# Mutating an antibody against a PqqD family protein

The target is a PqqD family protein from Candidatus Competibacteraceae.

Target sequence: MIHKNSILIASNDQVSADLAPETSENMVVLSLADGIYYELKDVAARVWSLVQQPRPFQTVLDKILEEYDVDPARCENDLLALAEDLNRRGLLEITPNPASQASDFCKSQ

Starting antibody Fv, heavy and light variable domains: VH: EVQLLESGGGLVQPGGSLRLSCAASGFTFSGIVMSWVRQAPGKGLEWVSAIFGSGSTAYYADSVKGRFTISRDNSKNTLYLQMNSLRAEDTAVYYCAKTLGGKGYWGQGTLVTVSS VL: DIQMTQSPSSLSASVGDRVTITCRASQSVSSLLNWYQQKPGKAPKLLIYAASKLESGVPSRFSGSGSGTDFTLTISSLQPEDFATYYCQQANVLPPWTFGQGTKVEIK

The site spans target strand residues 14–17, 28, 30–31, 35–37, 39 and 41, together with nearby loops. Numbering is sequential along each chain. Every structure here is computed, as is every gain, loss or lack of change; none is measured. Each trial mutates the current lead, initially the starting antibody, and is compared with it.

## Heavy Phe52Leu

What happens when leucine replaces this CDR-H2 phenylalanine?

The mutation is predicted to diminish binding. Heavy Phe52 rests against target Leu19 and Val28, whereas the leucine variant has no reliable pose. A broad ring may cover this hydrophobic patch better.

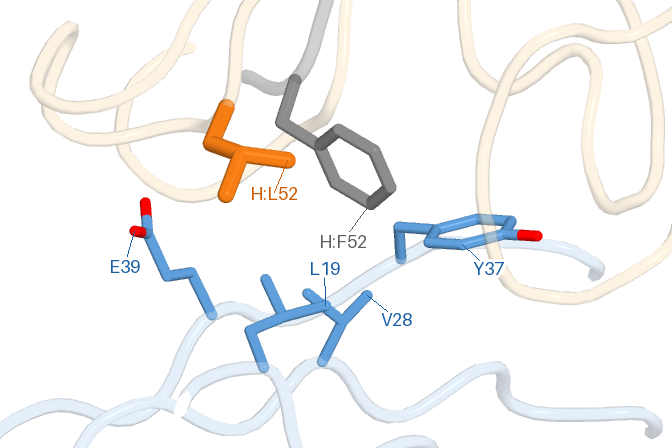
Heavy Phe52Leu near target Leu19, Val28, Tyr37 and Glu39, with the old side chain gray, the new one orange and target residues blue. Throughout, dashed lines are the polar contacts of just the one model drawn; the text follows the consensus of the predictions, so the two can differ.

## Heavy Ser54His

How does histidine fare further along CDR-H2?

It comes out ahead in the prediction and enters the current lead. Heavy Ser54 hydrogen-bonds to target Glu39; histidine instead lies against target Lys41. Heavy Lys103 gains a backbone hydrogen bond with target Gly35, while heavy Ser56 loses its bond to Lys41. The benefit may therefore reflect wider rearrangement.

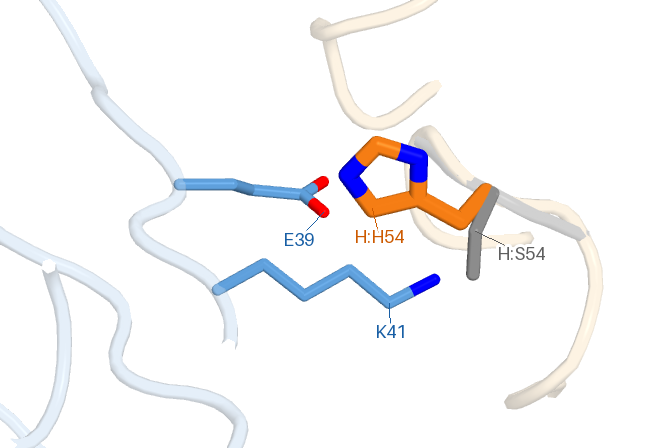
Heavy Ser54His beside target Glu39 and Lys41, with the old binder superimposed on the new pose.

## Heavy Thr99Ser + Gly102Ser

What do two serines do in CDR-H3?

The modelled interaction gets much stronger, and both are carried forward. Heavy Ser99 keeps threonine's contact with target Tyr37, adds Ile36 and hydrogen-bonds to the Tyr37 backbone. Heavy Ser102 bonds to the backbone of target Gly35, which glycine only grazed. Small hydroxyl groups plausibly suit this exposed backbone, though neither mutation is tested alone.

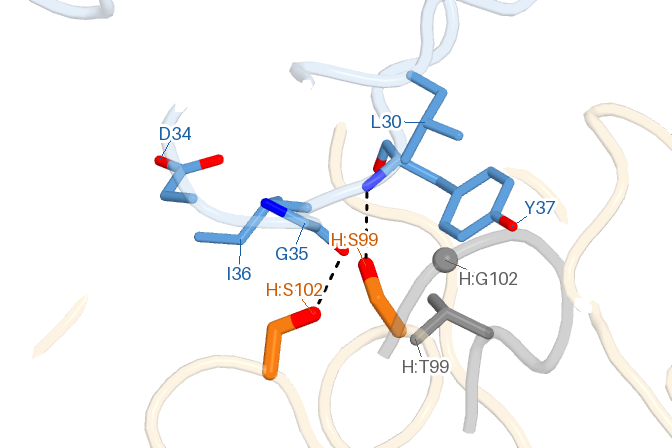
Heavy Thr99Ser + Gly102Ser with target Leu30 and Asp34 through Tyr37.

## Light Leu32Val

What follows from shortening this CDR-L1 side chain?

The predicted effect is strongly negative. Valine still touches target Leu30, as leucine does, but heavy Gly31 loses its backbone hydrogen bond with target Glu39, and heavy Ile32 leaves target Ile36 and Tyr38. New CDR-L3 contacts apparently fail to compensate.

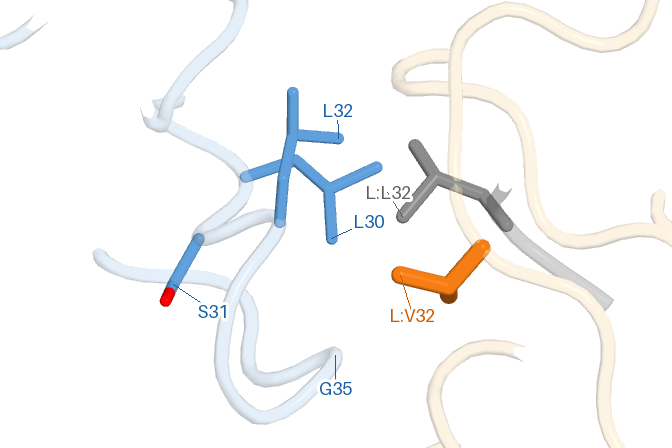
Light Leu32Val near target Leu30, Ser31, Leu32 and Gly35, with the old binder overlaid on the new pose.

## Heavy Ile32Thr + Ser102Ala

How do a polar residue in CDR-H1 and alanine in CDR-H3 fare together?

They come out far behind in the prediction, with no dependable pose. In the current lead, heavy Ile32 contacts target Ile36 and Tyr38, and heavy Ser102 bonds to the target Gly35 backbone. Losing either hydrophobic surface or the hydroxyl could be responsible.

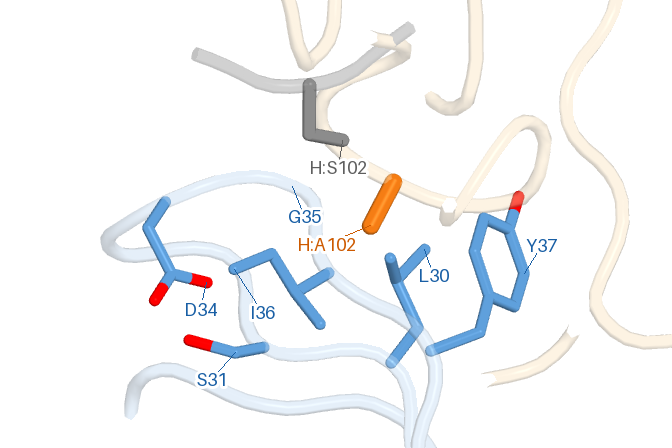
Heavy Ser102Ala near target Leu30, Ser31 and Asp34 through Tyr37, with the variant placed on the earlier pose.

## Light Ala91Gln

What does a longer, polar side chain do in CDR-L3?

It is predicted to diminish binding sharply. Light Gln91 keeps alanine's backbone hydrogen bond to target Tyr37 and also packs against that residue. However, heavy Gly31 and Ile32 lose their hold on target Glu39, Ile36 and Tyr38, which may outweigh the local gain.

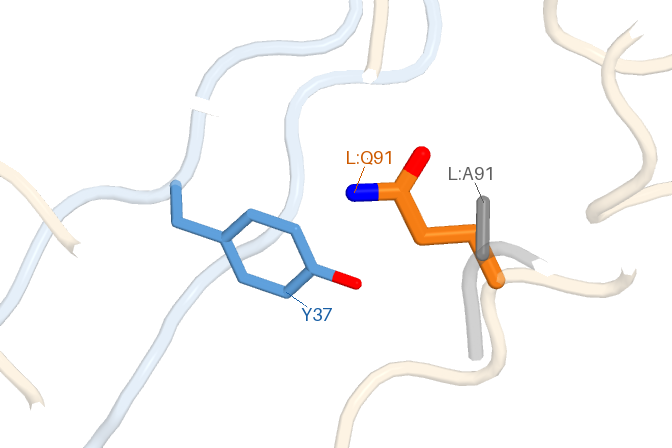
Light Ala91Gln beside target Tyr37.

## Heavy Gly53Val

What happens when this CDR-H2 glycine becomes valine?

The modelled interaction gets much weaker. Heavy Gly53 hydrogen-bonds through its backbone to target Glu39, while the variant cannot be placed reliably. A side chain may crowd this spot or disfavor the loop's shape.

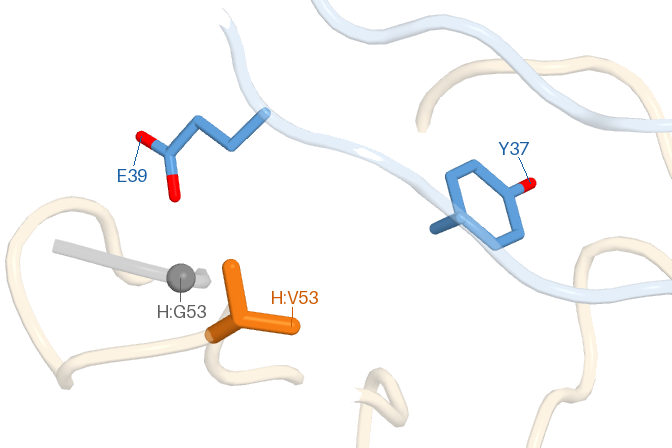
Heavy Gly53Val near target Tyr37 and Glu39.

## Light Ser30Lys + Leu32Val + Ala91Gln

What results when two earlier mutations join a CDR-L1 lysine?

The trio is predicted to boost binding and becomes the current lead. Where serine had no stable contact, light Lys30 hydrogen-bonds to the target Asn12 backbone and lies along target Val15 and Leu32. Light Val32 now reaches target Leu32 and Gly35 as well as Leu30. Light Gln91 bonds to target Tyr37 and the Gly35 backbone.

The pose shifts: heavy Ser102 gains a backbone hydrogen bond with target Asp34, while the heavy Gly31 and Ile32 contacts disappear. Valine and glutamine each did badly alone, so their value seems to depend on context. Lysine's own contribution is not isolated.

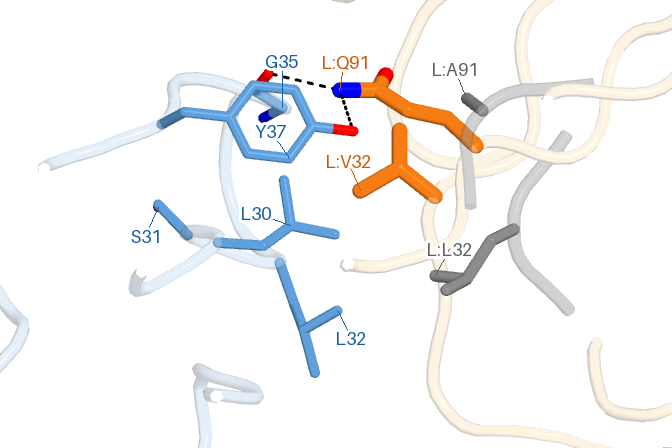
Light Leu32Val + Ala91Gln with target Leu30, Ser31, Leu32, Gly35 and Tyr37.

## Heavy Gly53Asn

How does a polar side chain fare at this CDR-H2 position?

The predicted effect is strongly negative. Asparagine preserves the backbone bond to target Glu39 and packs against it, but heavy Phe52 loses Glu39, heavy Leu100 loses target Tyr37, and light Lys30 loses its bond to target Asn12. Together with the valine result, this suggests little room for a side chain.

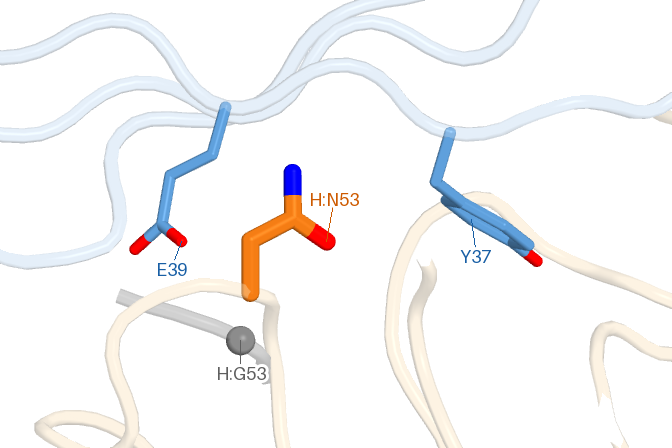
Heavy Gly53Asn beside target Tyr37 and Glu39.

## Heavy Phe52Asn

What if a small amide replaces the CDR-H2 ring?

The variant falls far behind in the prediction and lacks a trustworthy pose. Heavy Phe52 now spans target Leu19, Val28, Tyr37 and Glu39, a surface that asparagine is probably too small and polar to cover.

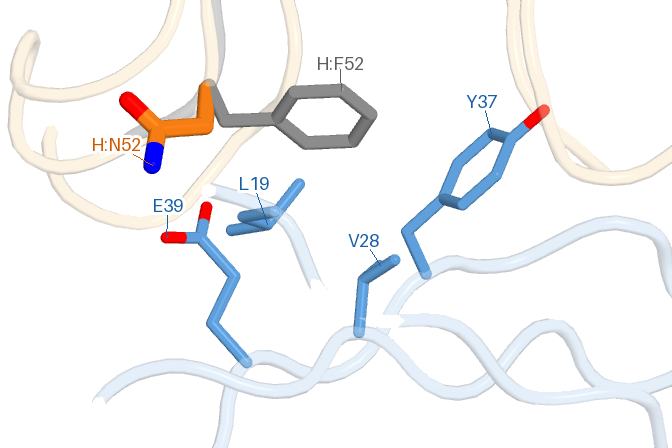
Heavy Phe52Asn near target Leu19, Val28, Tyr37 and Glu39, with the variant superimposed on the earlier pose.

## Heavy Leu100Tyr + light Lys30Ile + light Gln91Glu

What comes of changing CDR-H3, CDR-L1 and CDR-L3 together?

Predicted binding diminishes greatly, and no reliable pose emerges. Tyrosine enlarges heavy Leu100, which touches target Tyr37. Isoleucine cannot make lysine's side-chain bond to target Asn12, and glutamate lacks glutamine's hydrogen-bond donor. Any of these could contribute.

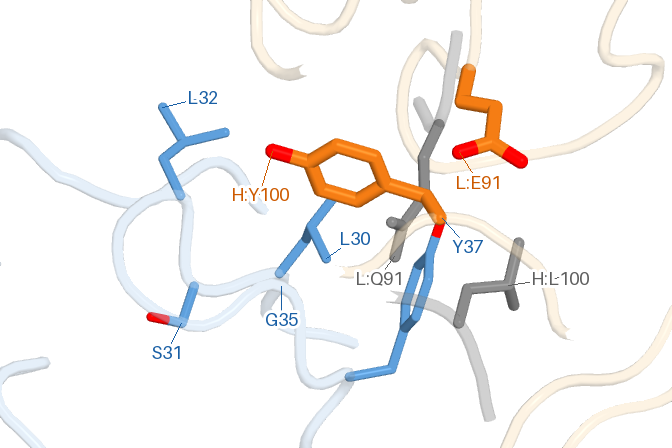
Heavy Leu100Tyr + light Gln91Glu near target Leu30, Ser31, Leu32, Gly35 and Tyr37.

## Heavy Thr57Ile + light Gln91Glu + light Trp97Phe

How does isoleucine in CDR-H2 fare with two CDR-L3 mutations?

The modelled interaction weakens greatly. Heavy Ile57 keeps threonine's contact with target Leu19. Light Glu91, however, gives up glutamine's bonds to target Gly35 and Tyr37 and only brushes Leu30. Light Phe97 loses tryptophan's packing and hydrogen bond with Tyr37. Stripping that tyrosine of partners is a plausible cause.

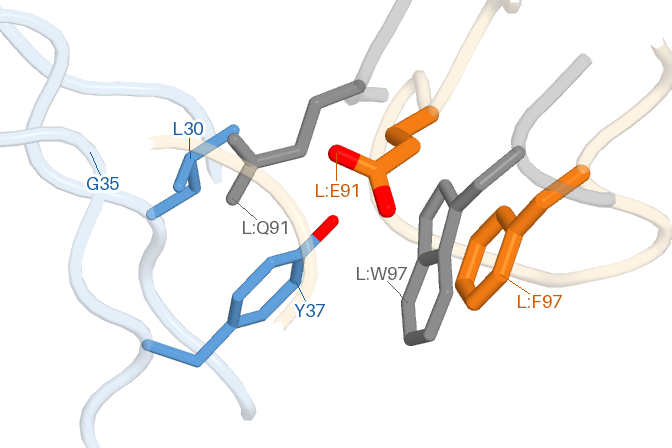
Light Gln91Glu + Trp97Phe near target Leu30, Gly35 and Tyr37.

## Heavy Phe52His

What does a different aromatic ring do here in CDR-H2?

Its predicted effect is heavily negative, and its pose is uncertain. Histidine is smaller and more polar than phenylalanine, so it probably matches target Leu19 and Val28 poorly. All three replacements tried point toward a large, nonpolar ring.

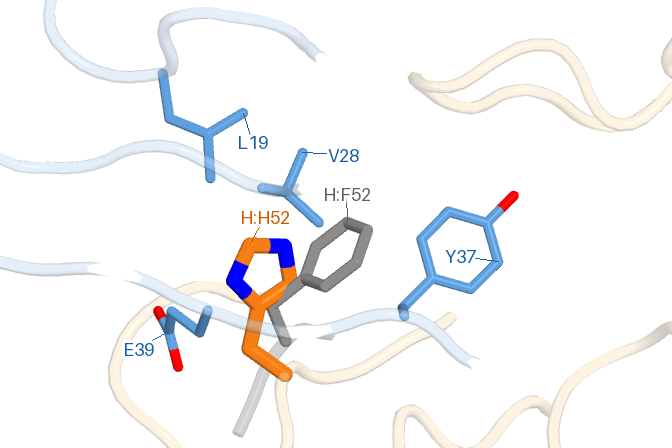
Heavy Phe52His near target Leu19, Val28, Tyr37 and Glu39.

## Light Ala50Val + Gln91Asn

What happens when a CDR-L2 side chain grows and a CDR-L3 amide shortens?

The pair comes out well behind in the prediction. Light Val50 packs against target Leu32, which alanine only skims. Light Asn91 still bonds to target Tyr37 but misses Gly35, perhaps for lack of reach. Heavy Leu100 also loses Tyr37. The two mutations' effects cannot be separated.

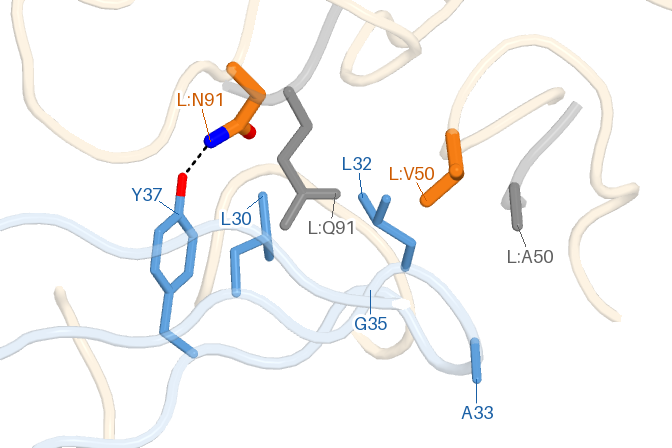
Light Ala50Val + Gln91Asn with target Leu30, Leu32, Ala33, Gly35 and Tyr37.

## Heavy His54Ser + light Gln91Glu

How does the original CDR-H2 serine fare alongside a CDR-L3 glutamate?

The modelled interaction becomes far weaker, and the pose moves. Histidine contacts target Glu39 and Lys41, with a backbone bond to Glu39; serine scarcely reaches either. Light Glu91 retains target Tyr37 but loses Gly35. A new salt bridge from light Lys53 to target Asp13 apparently cannot offset the losses.

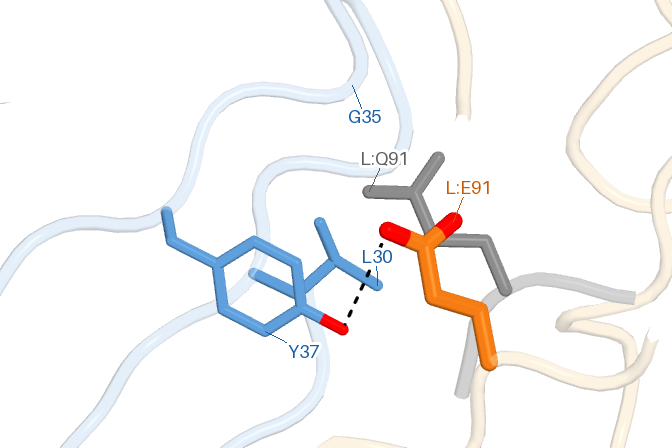
Light Gln91Glu near target Leu30, Gly35 and Tyr37.

## Heavy His54Asp + heavy Thr57Leu + light Tyr49Thr

What do two CDR-H2 mutations and a framework mutation do together?

They are predicted to diminish binding severely, leaving no credible pose. Heavy Asp54 might repel target Glu39, heavy Leu57 adds bulk beside target Leu19, and light Thr49 removes a ring that rests on target Asp34. Which matters most is unresolved.

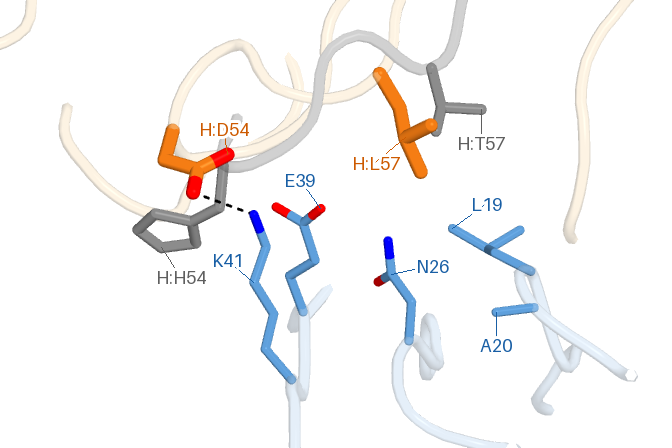
Heavy His54Asp + Thr57Leu near target Leu19, Ala20, Asn26, Glu39 and Lys41.

## Heavy Thr57Met

What does a long, flexible side chain do at this CDR-H2 position?

The predicted effect is negative. Methionine touches target Leu19 just as threonine does, so the contacts do not explain the decline.

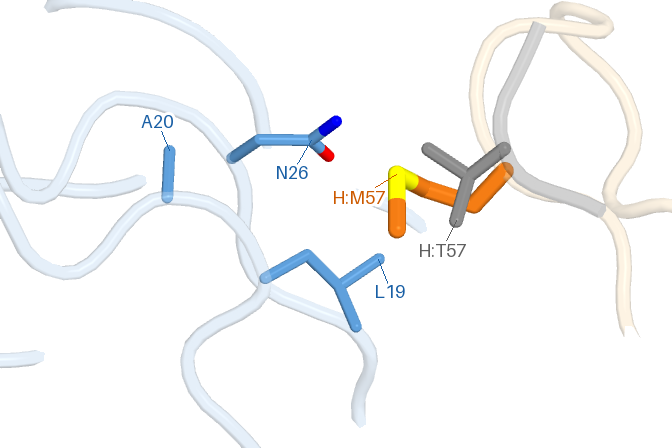
Heavy Thr57Met near target Leu19, Ala20 and Asn26.

## The resulting design and what the target wants

The best design carries heavy Ser54His + Thr99Ser + Gly102Ser and light Ser30Lys + Leu32Val + Ala91Gln. It comes out far ahead of the start in the prediction, with a confidently modelled interface.

Final sequence: VH: EVQLLESGGGLVQPGGSLRLSCAASGFTFSGIVMSWVRQAPGKGLEWVSAIFGHGSTAYYADSVKGRFTISRDNSKNTLYLQMNSLRAEDTAVYYCAKSLGSKGYWGQGTLVTVSS VL: DIQMTQSPSSLSASVGDRVTITCRASQSVKSVLNWYQQKPGKAPKLLIYAASKLESGVPSRFSGSGSGTDFTLTISSLQPEDFATYYCQQQNVLPPWTFGQGTKVEIK

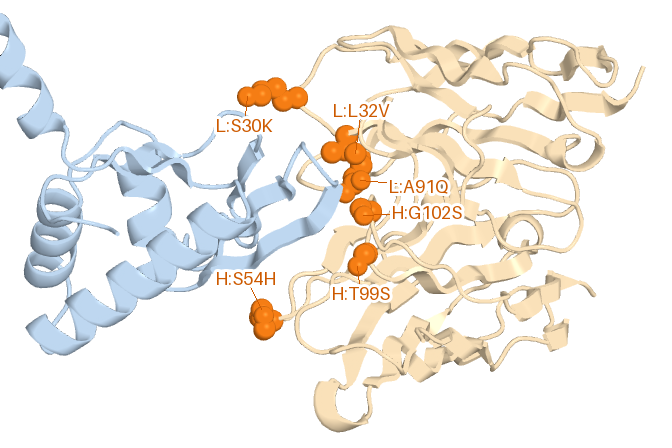
The whole final complex, with the target pale blue, the binder pale orange and side chains that differ from the start as orange spheres.

The predictions favor surrounding target Tyr37 with nonpolar heavy Val33 and Leu100 and hydrogen-bonding light Gln91 and Trp97. In CDR-H2, they favor phenylalanine at heavy 52 over target Leu19 and Val28, glycine at 53 beside Glu39, histidine at 54 against Lys41, and threonine over methionine at 57.

They also favor polar partners for the target's backbone, supplied by mutations tested in groups: small serines at heavy 99 and 102, with Ser102 finally meeting target Asp34, and long light Lys30 and Gln91 reaching target Asn12 and Gly35. Compact, hydrophobic light Val32 and Val93 cover target Leu30.

The predictions argue against smaller or more polar residues at heavy 52, side chains at heavy 53, and introducing light Val32 or Gln91 alone. Every variant with glutamate or asparagine at light 91 also falls behind, though always alongside other mutations.